Mutating a nanobody against a bacterial peroxiredoxin

The starting design was a 125-residue nanobody (VHH) that could not be placed reliably anywhere on its target, a bacterial peroxiredoxin. All structures here were modelled, and every effect on binding was judged by computation, without experiment.

Target sequence: MILGILVNSDKHLDDIVGLVKAAKDAGHGVKMFAMDDGTLLMEEICKQVGDGAEVAYCNHSAEPRGVKDVEGATSGSQYQNAVMVHDSDKVVVF

Starting nanobody sequence: QVQLVESGGGSVQAGGSLRLSCVASGDIFSRYTVGWFRQAPGKEREGVAALGSGGGTTYYADSVKGRFTVSLDNAKNTVYLQMNSLKPEDTALYYCAAAGPFPLGYLNPGEYDYWGQGTQVTVSA

In silico complex, binder last:
């Protein structure tokens, strides 16, 4: 199973990290896309989840928020969001 | 410029194991999807296994599930393909390739932009 996670706000860090770890422990794939204020969490999410998820973020959202060059994540666009939704069996939004 | 170099190919008997390596120039595995492909003489290149950008998601062709494992060593900037329980039909030239994140087909060679030169795997009966 592939779980998609859309990160749209900066308020749910611990829940997101916990969900990724639980999904990985259950043998599921995880794809994540961050946009809007969710891009503010990218550095910390990637530090805590490591290789537990395939992660991209919206550059248009990230740039005005001073988020760039996040280790373990790819700067992208709404195209990556669409691919995540297409590929995932379930999608959760934060 | 992305450059990929495969190694670890060779000849083995059926039932044997090999581990292929793909070493990349630069830090590509955080930003790129990496795929293993193979091509037998007279056949089209086919997807074998893939590892999503950042190393979190793995994909396998049905013909290799349970026998092959793709993995990433970030410290060495190397992706591995562990091939167990090899069969004569696994004989092929194996390629490492890279694509941008979230390709529409992880095992579709048309989605990949960068390719290695290949390493030969030969499995005898």
């Amino acid at each position: 199973m592939i779980l998609g996670i859309l990160v749209n706000s900066d308020k749910h860090l611990d829940d997101i990290v916990g969900l990724v770890k639980a999904a990985k422990d259950a043998g599921h794939g995880v794809k994540m896309f961050a946009m809007d204020d969710g891009t503010l969490l990218m550095e910390e999410i990637c530090k805590q989840v490591g290789d537990g998820a395939e992660v991209a973020y919206c550059n248009h959202s990230a740039e005005p928020r001073g988020v760039k060059d996040v280790e373990g994540a790819t700067s992208g666009s709404q195209y990556q969001n669409a691919v995540m939704v297409h590929d995932s069996d379930k999608v959760v939004v934060f | 410029q992305v450059q990929l170099v495969e190694s670890g190919g060779g000849s083995v008997q059926a039932g044997g194991s090999l581990r292929l390596s793909c070493v990349a120039s630069g830090d590509i595995f955080s930003r790129y999807t990496v795929g293993w492909f193979r091509q037998a003489p007279g056949k089209e290149r086919e997807g074998v296994a893939a590892l999503g950008s950042g190393g979190g998601t793995t994909y396998y062709a049905d013909s290799v599930k349970g026998r092959f494992t793709v993995s990433l060593d970030n410290a060495k900037n190397t992706v591995y393909l562990q091939m167990n329980s090899l069969k004569p039909e696994d004989t092929a030239l194996y390629y490492c390739a890279a694509a941008g994140p979230f390709p529409l087909g992880y095992l579709n060679p048309g989605e990949y932009d960068y390719w290695g030169q290949g390493t030969q795997v030969t499995v005898s009966a």

Residues are numbered sequentially along each chain, without an antibody numbering scheme. Mutations always refer to the binder, and each round was built on, and compared with, the best design so far.

1. P101E/F102V changed two CDR3 residues that had no defined partners. The pair was predicted to be deleterious and was dropped. The variant also lacked a reliable placement, so contacts could not explain the result.

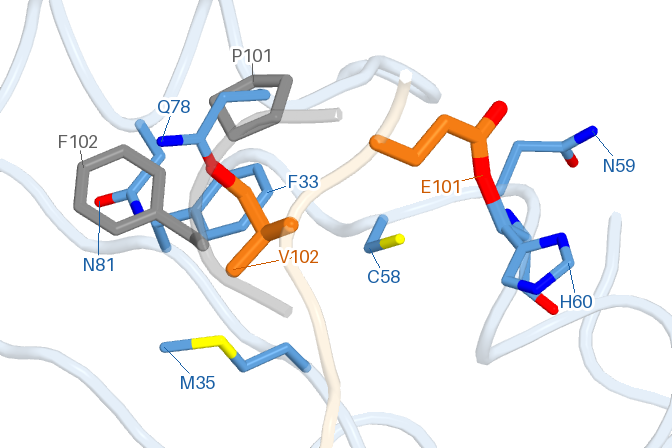
P101E/F102V near target F33, M35 and H60, with the old binder laid onto the new pose (old side chains gray, new ones orange, target residues blue). Only one of the repeated predictions is pictured each time, with dashes for its possible hydrogen bonds; the text goes by what most predictions agree on, which may be fewer bonds.

2. S53A/F102K/Y106E altered one CDR2 and two CDR3 residues, again with no known contacts. Predicted affinity fell, and the starting design was kept. The binding mode remained undefined, leaving no structural explanation.

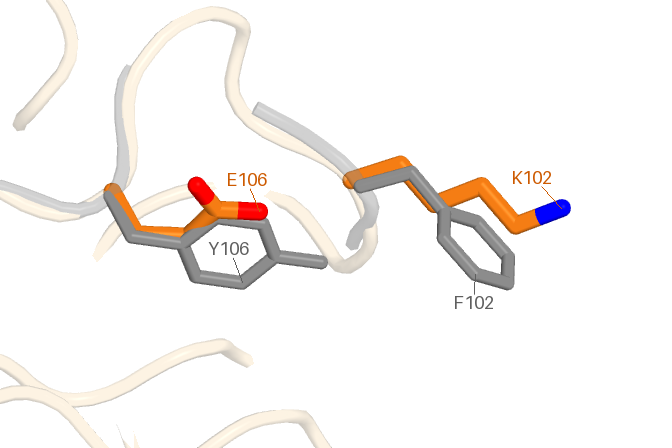
F102K/Y106E, with the old binder laid onto the new pose and no target residue close enough to draw.

3. I28T/T57P/P103L changed one residue in each CDR of the still unplaced binder. The modelled interface improved greatly, and all three mutations were carried forward. A defined pose emerged, with binder P57 resting on the target strand residues I2, G29, V30 and K31. Binder L103 only grazed target V83, and binder T28 made no consistent contact. Proline may have stiffened CDR2 while offering a nonpolar surface, although this round could not apportion credit.

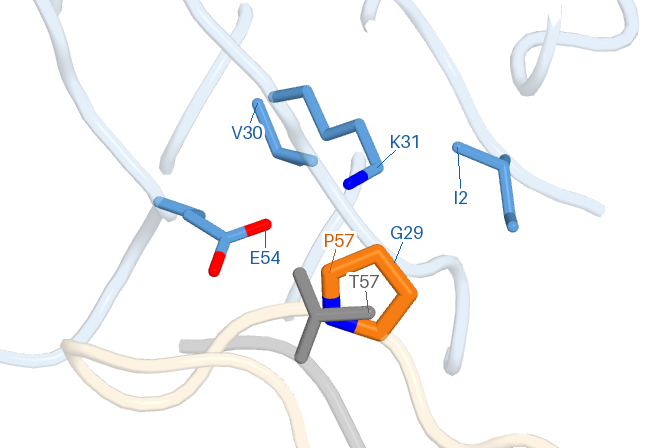
T57P beside target I2, G29, V30, K31 and E54.

4. R31K/P57G/Y59W replaced binder R31, which had no steady partner, P57 on the strand patch, and Y59, which lay against target I2 and D87 and hydrogen-bonded to target K31 and D87. The set was computed to be highly unfavorable and was discarded. The new glycine scarcely reached target I2, and the tryptophan touched target I2 and K31 without either hydrogen bond. Binder G54 also lost a backbone bond to target G52. Loss of the proline ring and the tyrosine hydroxyl could both have contributed.

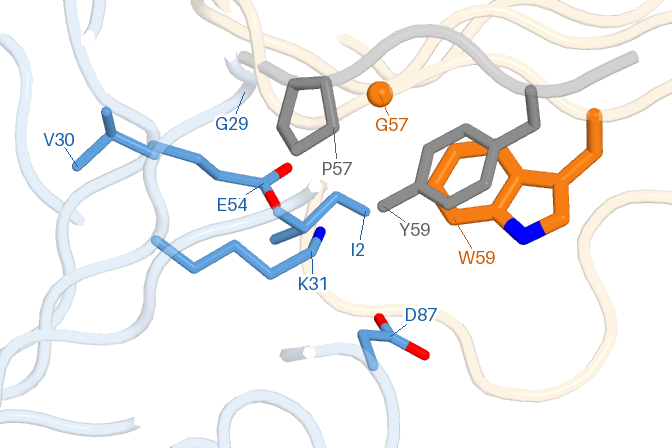
P57G/Y59W with target I2, K31 and D87 among the surrounding residues.

5. F102L replaced a CDR3 ring that lay across target E54, V55 and A56 in a strand and Q80 and V83 in a helix; its backbone also hydrogen-bonded to target E54. The mutation was predicted to destabilize the complex severely and was rejected. The binder no longer had a dependable pose. Since leucine is also hydrophobic, the site probably required the size or flat shape of the ring.

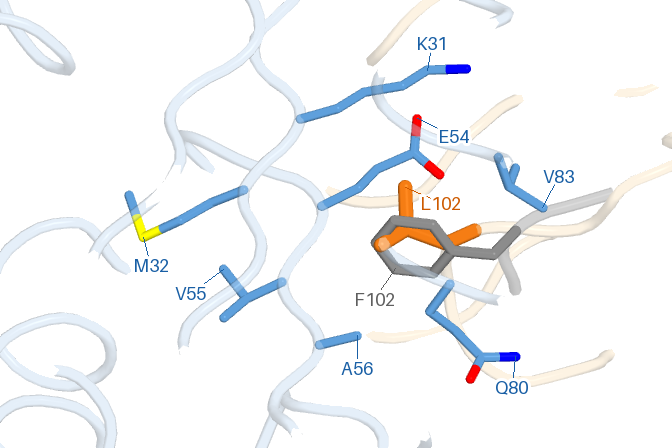
F102L near target E54, V55, A56, Q80 and V83.

6. F29L/G54N changed binder F29, which made no regular contact, and binder G54, whose backbone hydrogen-bonded to that of target G52 and A53. The pair was predicted to be beneficial and was adopted. Binder N54 kept those bonds, leaned on target G72 and added side-chain bonds to the backbone of target G50, A53 and G72, although binder F102 lost its backbone bond to target E54. Binder L29 stayed out of contact. The asparagine amide, well suited to exposed loop backbone, was the likelier contributor, but was not tested alone here.

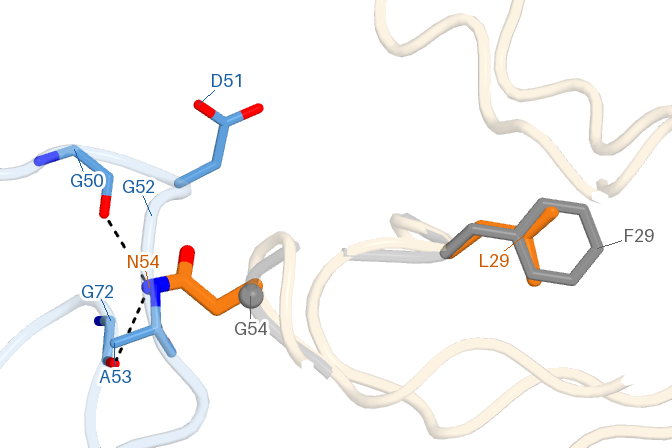
F29L/G54N and the target loop residues G50, D51, G52, A53 and G72.

7. P57T restored the original threonine where proline covered target I2, G29, V30 and K31. The modelled interface deteriorated, so proline stayed. Threonine gained a hydrogen bond to target E54 but lost target V30. Binder N54 gave up two hydrogen bonds, and binder P101 lost touch with target E54. These wider losses suggested that proline helped hold the neighboring interface in position.

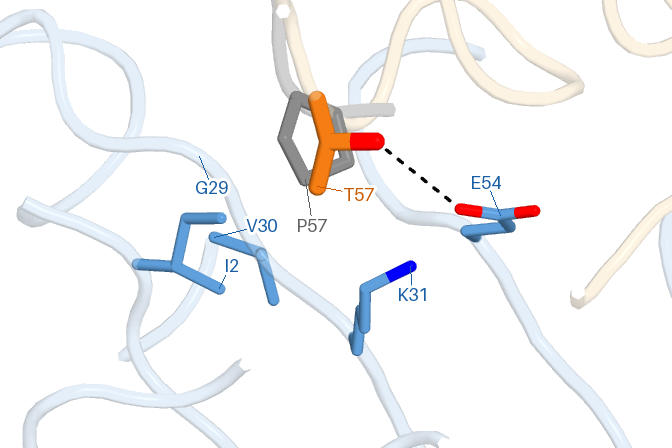
P57T next to target I2, G29, V30, K31 and E54.

8. Y59R/F102I/L104P removed the tyrosine bonded to target K31 and D87, the phenylalanine spanning strand and helix, and a leucine resting on target V83. Predicted affinity fell sharply, and none was kept. No reliable pose remained. Losing the F102 ring might have sufficed, as in round 5, so the other two mutations could not be judged.

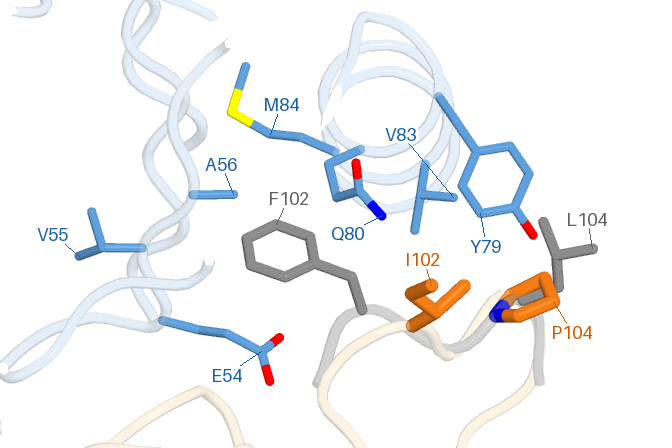
F102I/L104P near target E54, A56, Q80 and V83, with the variant laid onto the earlier design's pose.

9. S53D/G55S/L104V changed binder S53, hydrogen-bonded to target E54 through both side chain and backbone, G55, which brushed target D51, G52 and A53, and L104 on target V83. The combination was computed to be unfavorable and was set aside. Binder D53 placed a negative charge beside target E54, making repulsion a plausible cause. Binder S55 met target D51, and V104 only skimmed target Y79. Binder F102 regained its backbone bond, but N54 lost two hydrogen bonds and framework N74 lost one to target D51.

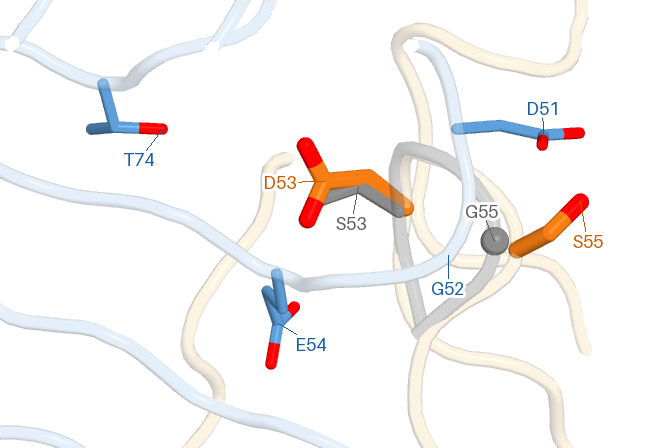
S53D/G55S beside target D51, G52, E54 and T74.

10. Y59F/L103F/Y106R altered binder Y59, bonded to target K31 and D87, L103, at the edge of target V83, and Y106, which lay on target K31 and hydrogen-bonded to it and to target E54. The trio was predicted to be strongly deleterious and was not retained. The binder's placement became uncertain. Both hydroxyls serving target K31 had gone, and arginine may have been repelled by that lysine, but no effect was isolated.

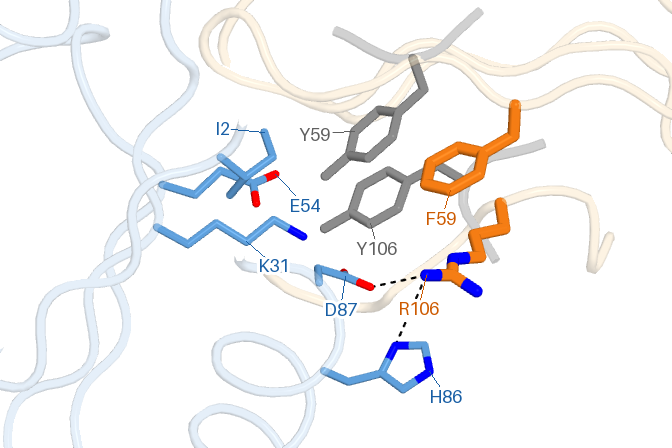
Y59F/Y106R near target I2, K31, E54, H86 and D87.

11. T28I/N54G/P57T reverted the noncontacting binder T28, the N54 bonded to the target loops and the P57 on the strands. The modelled interface deteriorated markedly, and the reversions were discarded. Binder G54 kept just a backbone bond to target G52, while T57 bonded to target E54 but covered only target I2 and G29. Binder I28 touched nothing consistently. The cost exceeded that of P57T alone, consistent with a contribution from the asparagine.

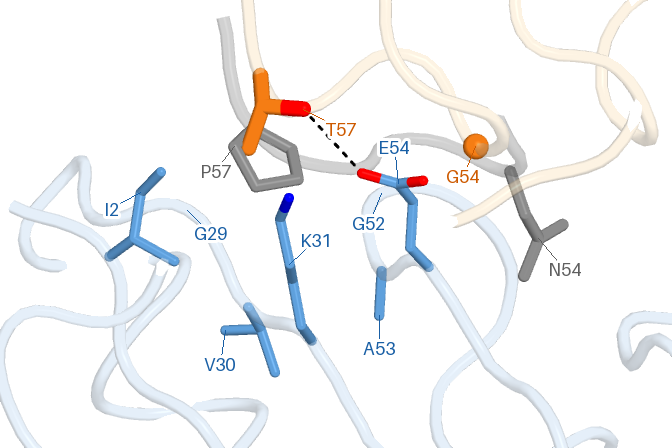
N54G/P57T with target I2, G29, G52, A53 and E54.

12. G56I/P57M/F102L replaced binder G56, in light contact with target V30, A53 and E54, along with P57 on the strand patch and F102 between strand and helix. The set was predicted to destabilize the complex greatly and was dropped. No credible pose was found. F102L had done as much alone, so little could be inferred about the CDR2 mutations.

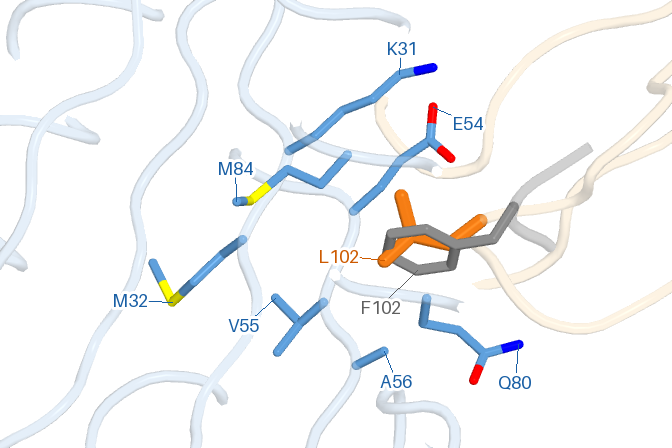
F102L beside target K31, E54, A56, Q80 and M84.

13. S53F/G55L enlarged the binder serine bonded to target E54 and the glycine skirting target D51, G52 and A53. Predicted affinity fell steeply, and both were rejected. Binder F53 lay against target E54, G72 and A73, keeping only the backbone bond, and L55 met target D51. Binder N54 lost three hydrogen bonds, suggesting that the added bulk displaced CDR2 from its close fit.

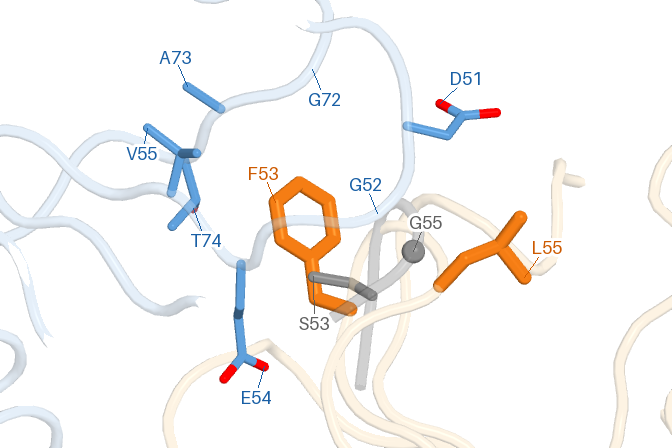
S53F/G55L among target D51, G52, E54, G72 and A73.

14. N54D exchanged the amide bonded to the backbone of target G50, A53 and G72 for a carboxylate of similar size. It was computed to be unfavorable, and asparagine was retained. Aspartate still touched target G72, but only a backbone bond to target A53 survived. The likely reason was that a carboxylate cannot donate hydrogen bonds to backbone carbonyls; nearby target D51 may also have repelled it.

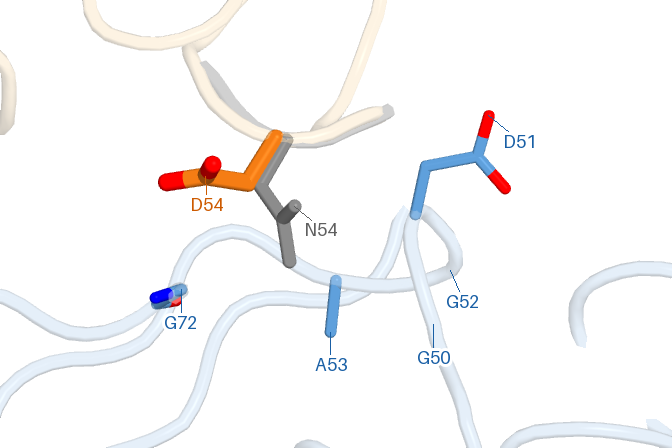
N54D at target G50, D51, G52, A53 and G72.

15. G100P replaced a CDR3 glycine with no steady target contact. The mutation was predicted to stabilize the complex and joined the best design so far. Proline made no regular contact either, though binder S53 now nestled against target E54. Contacts explained little here; proline may have restricted the loop that presents binder P101 and F102.

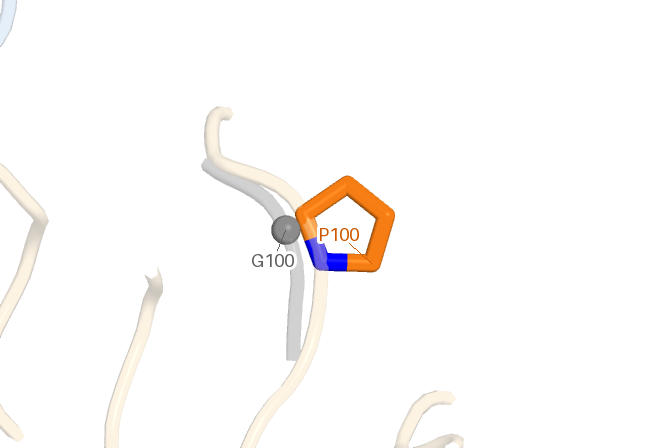
G100P, with no target residue near enough to be drawn.

16. N54D/P101S changed the binder asparagine anchored on the target loops and a proline resting on target E54. The pair was predicted to be highly deleterious and was discarded. The pose became unreliable, which N54D alone had not caused in the earlier background. Loosening CDR3 may have compounded the loss of the amide.

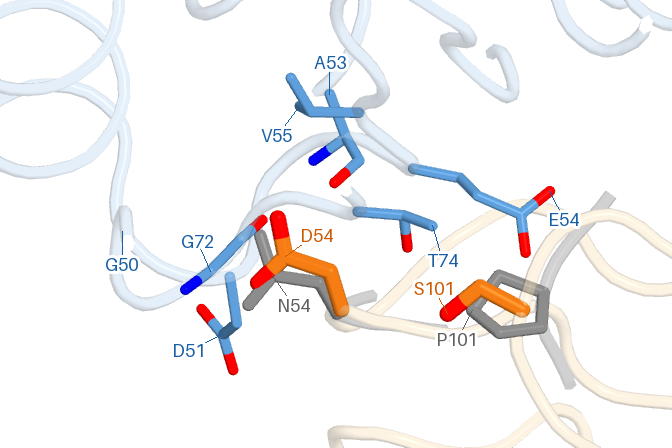
N54D/P101S near target G50, D51, E54 and G72, with the variant laid onto the earlier design's pose.

17. G52V/P101L/L103Y enlarged binder G52 and P101, which respectively brushed and lay against target E54, and binder L103, which grazed target V83. The modelled interface deteriorated severely, and none was carried forward. The binder could not be placed with confidence. Crowding around target E54 was possible, but no contacts were available to confirm it.

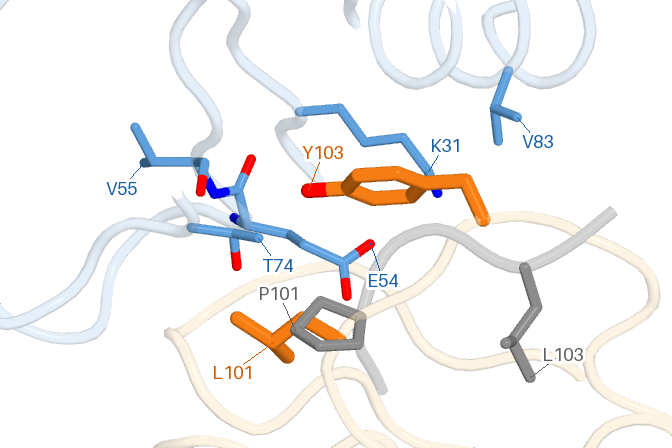
P101L/L103Y near target K31, E54 and V83, with the variant laid onto the earlier design's pose.

18. S53R/N54L/F102L replaced the two CDR2 residues hydrogen-bonded to target E54 and the target loops, together with the ring lying between strand and helix. The set was computed to be very unfavorable and was rejected. A defined pose was again missing, as in every variant lacking F102, so any pairing of the arginine with target E54 could not be assessed.

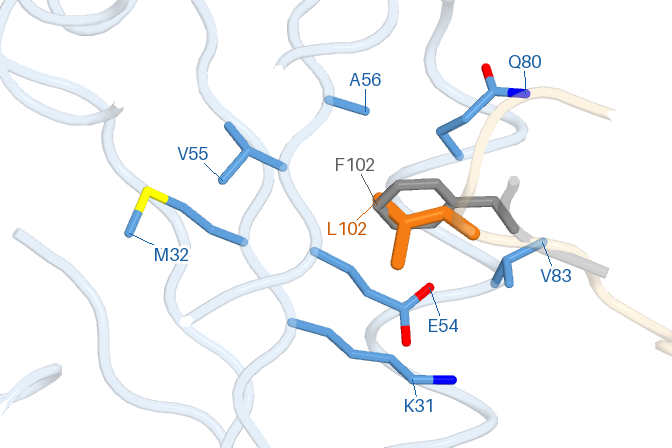
F102L with target K31, M32, E54, Q80 and V83.

19. P57H put an imidazole in place of the proline on target I2, G29, V30 and K31. Predicted affinity fell, and proline was kept. Histidine reached only target I2 and G29. Binder P101 and L104 picked up contacts with target T74 and H86, respectively, but binder R31 lost a salt bridge to target E71 and N54 lost its bond to target G50. The larger, more polar ring probably shifted the binder.

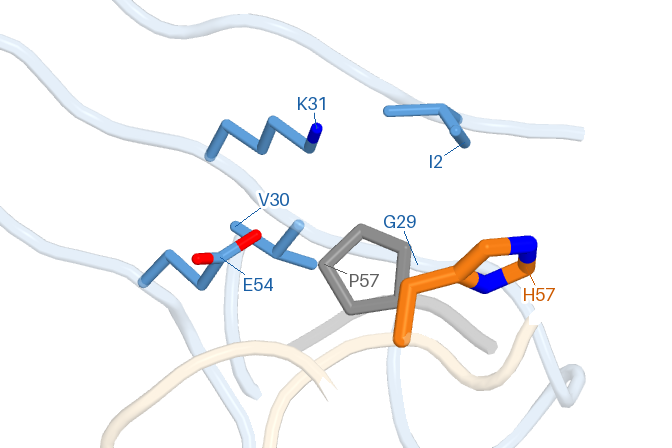
P57H beside target I2, G29, V30, K31 and E54.

The best design overall came from round 15 and carried I28T/F29L/G54N/T57P/G100P/P103L. It had a confidently modelled interface and was predicted to bind far better than the starting design.

Final nanobody sequence: QVQLVESGGGSVQAGGSLRLSCVASGDTLSRYTVGWFRQAPGKEREGVAALGSNGGPTYYADSVKGRFTVSLDNAKNTVYLQMNSLKPEDTALYYCAAAPPFLLGYLNPGEYDYWGQGTQVTVSA

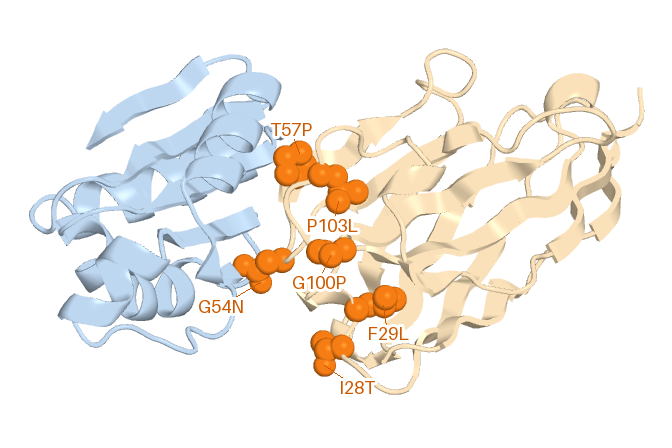
The final complex, with the target pale blue, the binder pale orange and side chains that differ from the start as orange spheres.

The predictions favored a binder that gripped the target strands around K31 and E54, the adjacent loops and the helix bearing V83. Single mutations gave the firmest evidence for three binder positions: phenylalanine at 102 to span strand and helix, proline at 57 to cover the strand patch, and asparagine at 54 to donate hydrogen bonds to loop backbone. Proline at binder position 100 was also favored, apparently indirectly.

Support for other positions came only from contacts and combined mutations. The modelled interface used binder Y59 and Y106 to hydrogen-bond with target K31, D87 and E54, a small hydroxyl at binder S53 for target E54, and nonpolar contacts from binder P101 and L104. Binder R31 and N74 paired with target E71 and D51, respectively. The predictions argued against aliphatic replacements for binder F102, acidic residues at binder positions 53 and 54, bulky residues at 53 and 55 together, and giving up the proline at 57 or the two tyrosine hydroxyls.